# Mutating a minibinder against a Lar family protein

The target is the Lar family restriction alleviation protein from Burkholderia gladioli.

Target sequence: MTDQTSTRARAHLLPCPFCGCADVILTFYSGAPAIFCTNDDCEALMGGEEYSGDKARLIKCWNRRAPTPDSVDARRYRFVRLHDSQAALYEGDVVQAYIPWEEDLDAAIDAAMKEAQ

Starting minibinder: NPASSNELSPEQEEQVRRLDGIAVEVFKESKEPRKDRRLMRKLAKAVRDGDREALEAVIDEFEEAAKRSVSDPEMLEEIEEVLARMRRAVAAQ

Co-folded model of the target and the binder:
């Protein structure tokens, strides 16, 4: 449940796309709407005259996040991790093992990755 | 969390707009646009958080910048009056 309309009690701004800081402000800069990241080490700003009278469009643009291959893989892992999918490893038609989930899956993956080093 | 709202109230918006309205003249010949943007960020944060001391510091920074960069004495006088009005409003909170 990460769509922008499901959090109406908040200002509807996602964390900064550059630093991940959740503390961002919709305000004005040079007579036009602007969104600032408040992280002192971040200079993120989005805004301008093209958003005058249209804060909603600015919010939409700030919240637009294109998926990446890594983000897709992370979503897939979280799905498998958090659902008892009954997924199994096979040898021929015979189940050899069920895929663990949650912390057990994490440990199995970490062990395998360490062994492959 | 209401204390960390991403939007400004109408009263908070008015405070930001007052300084933003003079920023054109104060930063007009600025060679430090990152510093100017940082000052505007400080302003927005101070206003949203209700941080009186931070807001007073921002007003002081604006005044110093105006005295260094604004050569038109009538414009500087107008800017100083806006800043004085804003200081009185902050003190009344």
């Amino acid at each position: 449940m990460t769509d922008q309309t499901s959090t109406r009690a908040r200002a509807h701004l996602l964390p900064c796309p550059f630093c991940g800081c959740a503390d961002v402000i919709l305000t004005f800069y040079s007579g036009a709407p602007a969104i600032f990241c408040t992280n002192d080490d971040c200079e993120a700003l989005m805004g301008g005259e093209e958003y005058s009278g249209d804060k909603a469009r600015l919010i939409k643009c700030w919240n637009r996040r294109a998926p990446t291959p890594d983000s897709v893989d992370a979503r897939r892992y979280r799905f498998v991790r958090l659902h008892d999918s009954q997924a199994a490893l096979y040898e021929g038609d015979v189940v050899q093992a069920y895929i663990p989930w949650e912390e057990d899956l994490d440990a199995a993956i970490d062990a395998a990755m360490k062994e492959a080093q | 969390n209401p204390a960390s709202s991403n939007e400004l109230s109408p009263e908070q918006e008015e405070q930001v707009r007052r300084l933003d309205g003079i920023a054109v003249e104060v930063f007009k010949e600025s060679k430090e646009p990152r510093k100017d943007r940082r000052l505007m960020r400080k302003l927005a944060k101070a206003v949203r958080d209700g941080d009186r001391e931070a807001l007073e510091a921002v007003i002081d920074e604006f005044e110093e910048a105006a005295k260094r960069s604004v050569s038109d004495p009538e414009m500087l006088e107008e800017i100083e009056e806006v800043l004085a009005r804003m200081r009185r409003a902050v003190a009344a909170q």

Every structure and binding effect described here is a model's informed guess, and none has been measured.

## The two contact helices

The starting design is the template for the first mutant, E13->Q/R37->F/K45->N. In the binder's first helix, E13 rests on target F28 and forms a salt bridge with target K55. In its second, R37 lies against target Y29, and K45 against target I25 and T38.

The mutant is predicted to bind far worse. It has no reliable pose, so the effects of removing three charged interface residues cannot be separated.

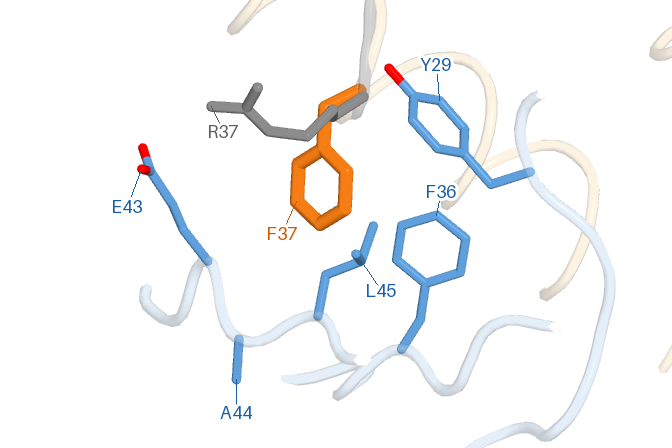
R37->F overlaid on the template's pose, with the old side chain in gray, the new one in orange and target residues, including Y29, F36 and L45, in blue. Each close-up shows one of several predicted models, with close polar atoms joined by dashes; a bond that most other predictions lack is treated as absent in the text.

Next comes N6->K/E13->K/D20->I. Besides E13, it replaces N6, which touches target A11 and L13 and hydrogen-bonds to the backbone of target V24 and L26, and D20, which bonds to the backbone of target S30 and G31.

Predicted binding is again far worse, with the placement uncertain. Isoleucine cannot make aspartate's side-chain hydrogen bonds, and a lysine at 13 may repel target K55.

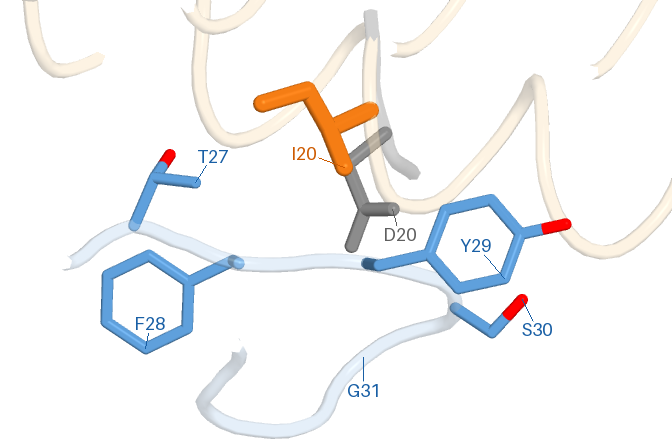
D20->I overlaid on the template's pose, beside target Y29, S30 and G31.

R37->N/R48->S replaces two arginines, one lying on target Y29 and the other, R48, pairing with target D23 while covering target I25.

This mutant is predicted to bind worse, and the model cannot place it confidently. The short, neutral replacements probably lack the reach of the arginines.

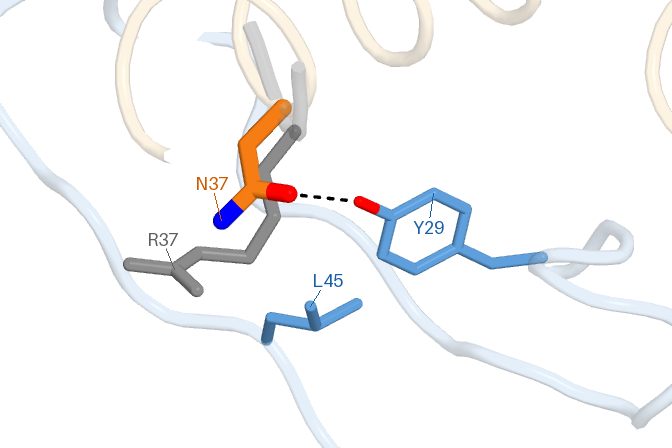
R37->N near target Y29 and L45.

R17->W/R41->Y puts aromatic rings where R17 meets target F28 and R41 meets target F36.

Predicted binding is about the same, so the template stays. W17 touches target F28 and G31, while Y41 lies against target F36, T38 and E43 and hydrogen-bonds to target D40 and E43. New salt bridges appear elsewhere too, showing that extra contacts need not bring a predicted gain.

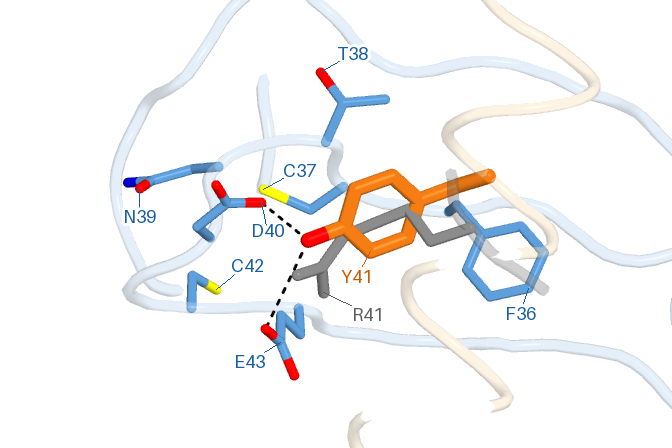
R41->Y among target F36, T38, D40 and E43.

E13->K/R41->W reverses the charge facing target K55 and changes the residue on target F36.

The pair is predicted to bind worse, with no dependable pose. Charge repulsion at 13 could be responsible, as could the bulk of tryptophan at 41.

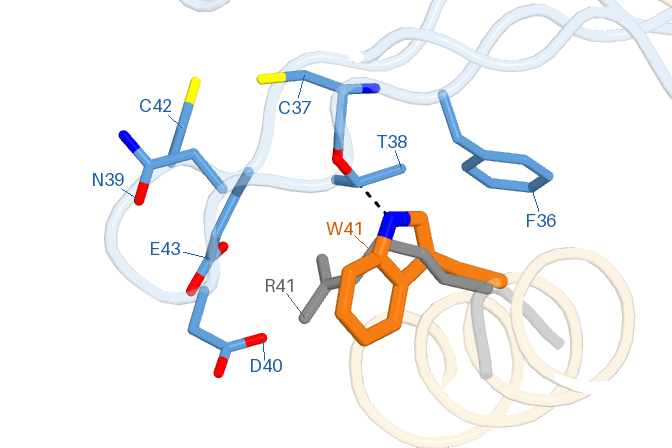
R41->W near target F36, T38 and E43.

## The N-terminal loop and the charged contacts

N6->Q/D60->A lengthens the loop residue that bonds to target V24 and L26, and trims D60, a third-helix residue with no steady target contact.

This mutant is predicted to bind better and becomes the template. Q6 keeps the backbone pairing with target L26, but now bonds to the backbone of target L13 in place of V24. Its extra methylene may bring the amide to a better partner, although A60, still away from the interface, could contribute indirectly.

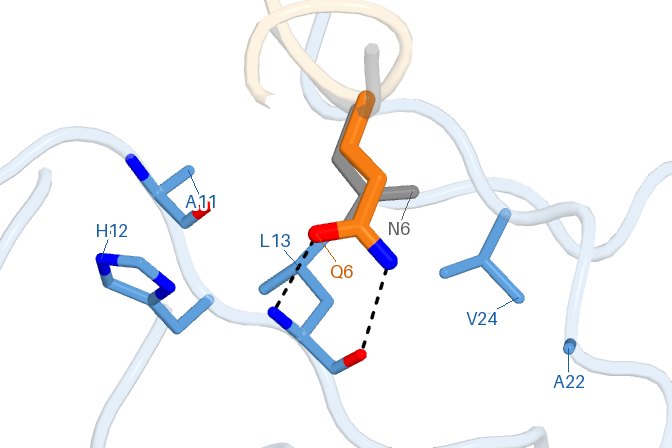
N6->Q beside target A11, L13 and V24.

R17->S/R34->H/R48->M replaces three arginines, which respectively touch target F28, pair with target E43 and pair with target D23.

The result is predicted to bind far worse. S17 and H34 make no steady contact, and M48 keeps only the packing on target I25. Binder E7 gains a salt bridge to target K55, but that apparently cannot offset the lost contacts.

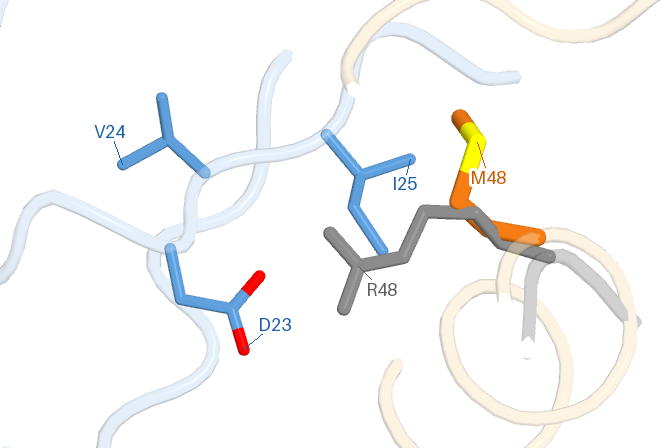
R48->M beside target D23, V24 and I25.

In E7->D/E13->S/R34->F, the residues replaced are E7, on target A11 and L26, E13, on target F28 and K55, and R34, paired with target E43.

Here too, predicted binding is far worse. D7 hydrogen-bonds to target H12 instead, S13 only grazes its former partners, and F34 finds no steady contact. Shorter side chains and two lost salt bridges plausibly loosen the fit.

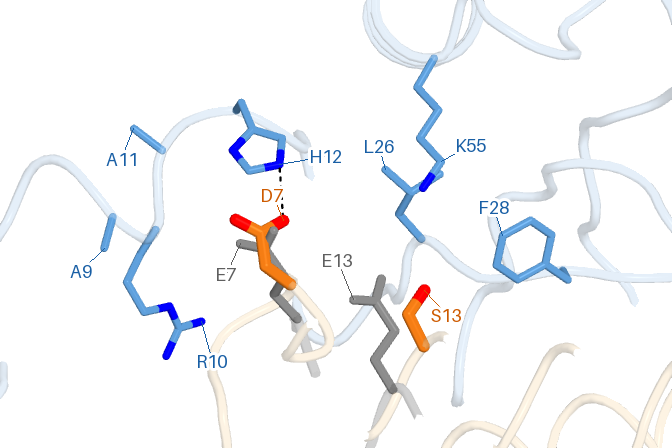
E7->D and E13->S with target A11, H12, L26, F28 and K55.

R41->T/R48->W alters two positions along the second helix. In this template, R41 covers target F36 and T38 and pairs with target D40, while R48 pairs with target D23.

The mutant is predicted to bind far worse and yields no trustworthy pose. Neither replacement can form a salt bridge, and threonine may be too short to cover target F36.

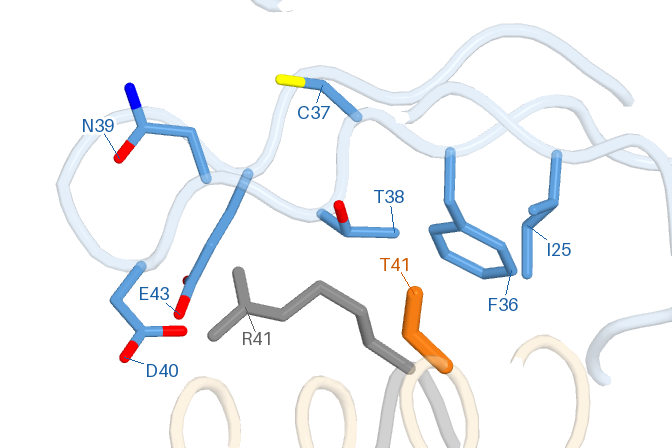
R41->T near target F36, T38 and D40.

S4->K/E13->L/R41->M changes S4, which has no steady contact, along with E13 and R41, which bridge to target K55 and D40.

Predicted binding is better, and all three mutations enter the template. K4 forms a salt bridge with target D23, L13 settles on target T27, M41 keeps the packing on target F36 and T38, and binder V16 now meets target F28. Both old salt bridges therefore seem dispensable when nonpolar packing and a new charge pair take over, though no single mutation can be credited.

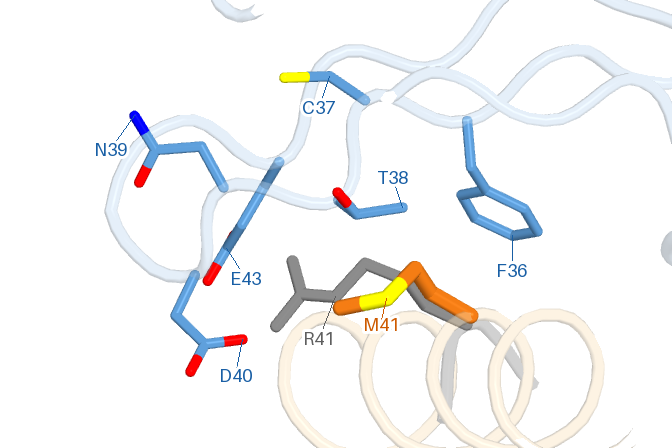
R41->M against target F36 and T38.

Q6->N/M41->R restores two starting residues, replacing the glutamine bonded to target L13 and the methionine on target F36 and T38.

The reversion is predicted to bind worse. N6 lacks the hydrogen bond to target L13, while R41 regains its salt bridge with target D40 and bonds to the backbone of target C42. Exposed polar contacts compete with water, which may explain why these do not compensate.

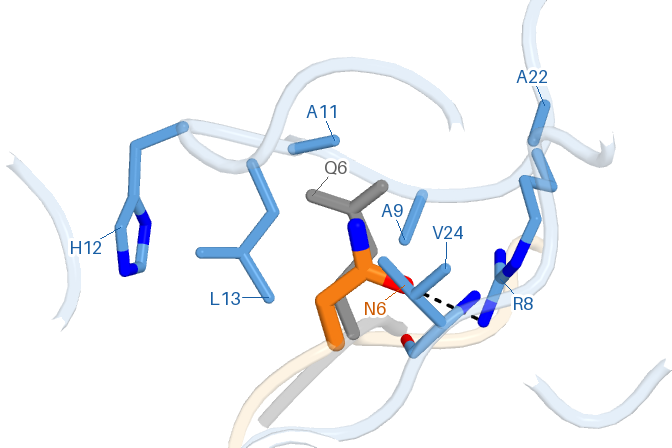
Q6->N with target A11, L13 and V24.

Q6->N/Q15->L again replaces the glutamine bonded to target L13, this time together with Q15, which has no steady contact.

This mutant is also predicted to bind worse. N6 returns to the backbone of target V24, and L15 stays off the target. Binder V16 loses target F28, and binder A44 and K45 lose target I25. The two reversions together point to glutamine as the better fit at 6, although neither tests it alone.

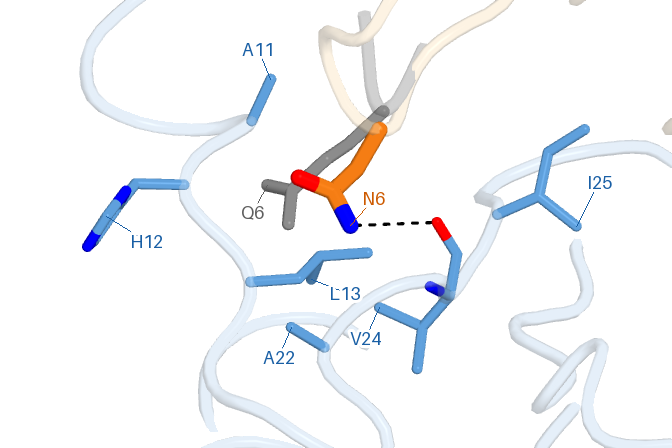
Q6->N near target L13, V24 and I25.

E7->Q/R38->Q neutralizes two charges. In this template, E7 touches target A11 and L26 and pairs with target K55, while R38 pairs with target E43.

Predicted binding is essentially unchanged, and the template is kept. The pose shifts: Q7 bonds to the backbone of target V24 and L26, while binder Q6 loses its hold on target L13 and L26. Q38 only brushes the target, but binder R37 picks up target E43, so gains and losses may cancel.

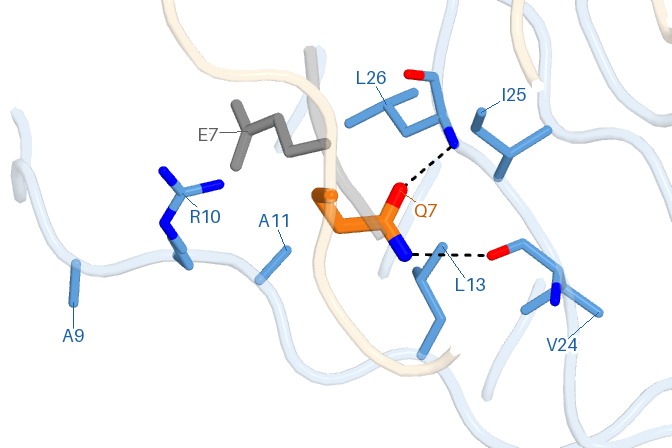
E7->Q beside target A11, V24 and L26.

## Around the second helix

E32->D/K42->H changes one residue in the loop before the second helix and one within it. Neither has a steady target contact.

The mutant is predicted to bind better and takes over as the template. D32 remains off the target, whereas H42 hydrogen-bonds to target D40. That bond is the likeliest explanation, though an effect of D32 on the loop cannot be excluded.

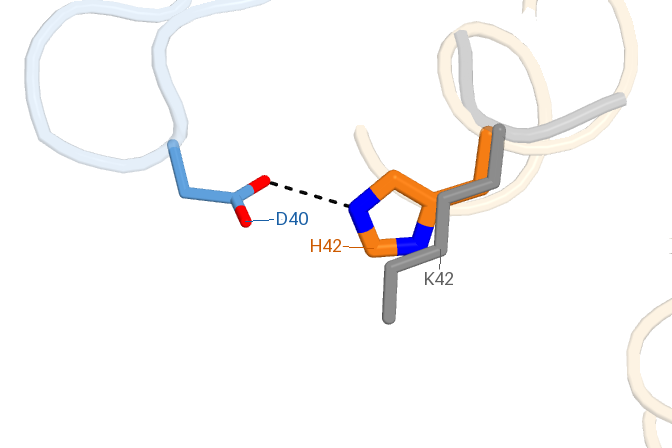
K42->H next to target D40.

V16->E/M40->K puts charges where V16 packs against target F28 and M40 against target Y29.

Predicted binding is far worse, and no convincing pose emerges. Burying charges against these aromatic rings would probably cost them their water without supplying a partner.

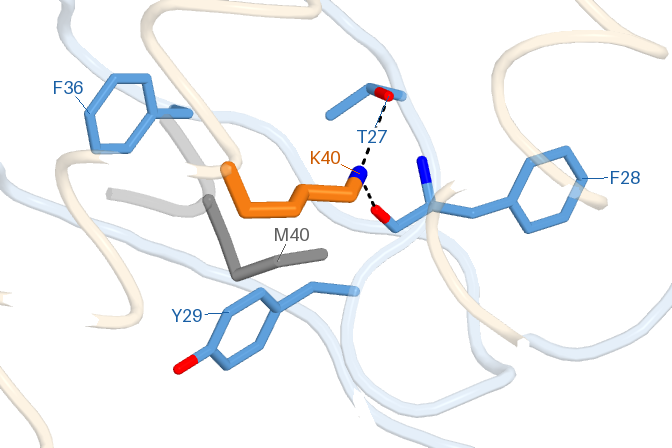
M40->K near target F28, Y29 and F36.

R34->E/R48->K reverses the charge paired with target E43 and shortens the residue paired with target D23.

This mutant is predicted to bind far worse. E34 hardly touches target E43, which should repel it. K48 still lies on target I25 but loses the salt bridge, and binder K45 pairs with target D23 instead. Lysine may lack the geometry arginine offers here, although the charge reversal alone could explain the result.

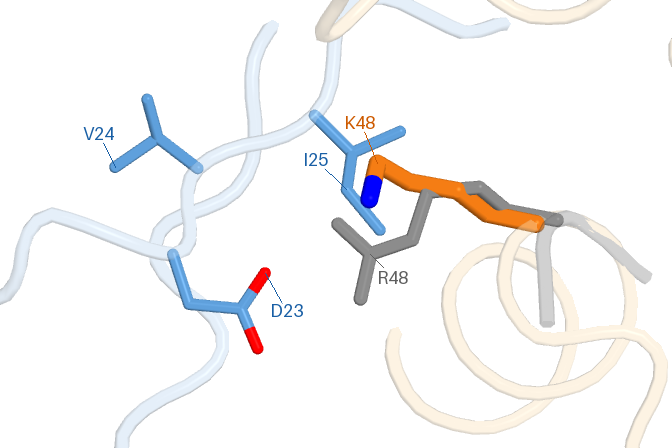
R48->K beside target D23 and I25.

## The interface as a whole

The best design carries S4->K/N6->Q/E13->L/E32->D/R41->M/K42->H/D60->A. It is predicted to bind far better than the start, with a confidently modelled interface.

Its sequence is: NPAKSQELSPEQLEQVRRLDGIAVEVFKESKDPRKDRRLMMHLAKAVRDGDREALEAVIAEFEEAAKRSVSDPEMLEEIEEVLARMRRAVAAQ

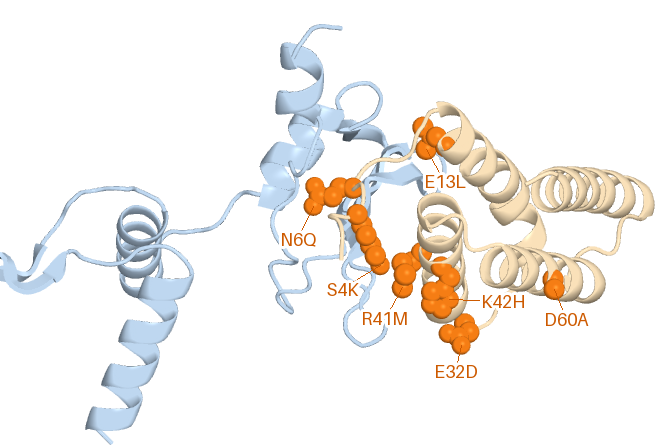
The final complex, with the target in pale blue, the binder in pale orange and side chains that differ from the start as orange spheres.

The predictions favor nonpolar cover for the target's strands: binder L8 and A44 on target I25 and T27, binder L13 on target T27, and binder V16, M40 and M41 on target F28, Y29 and F36 respectively. The long side chains of binder R17, R37 and K45 add to this packing.

Around that surface, they favor polar groups with the right reach. Binder Q6 and D20 bond to the target's backbone, and binder H42 to target D40. Positive charges face the target's acids, with binder K4 and R48 at target D23, and binder R34 and R38 at target E43, though R38 appears replaceable.

Every mutant that replaces R34 or R48 is predicted to bind worse, so both are best kept. The predictions also argue against charges at binder positions 16 and 40, lysine or small polar residues at 13, and asparagine at 6. Because mutations always came in groups, these preferences remain inferences about the individual positions.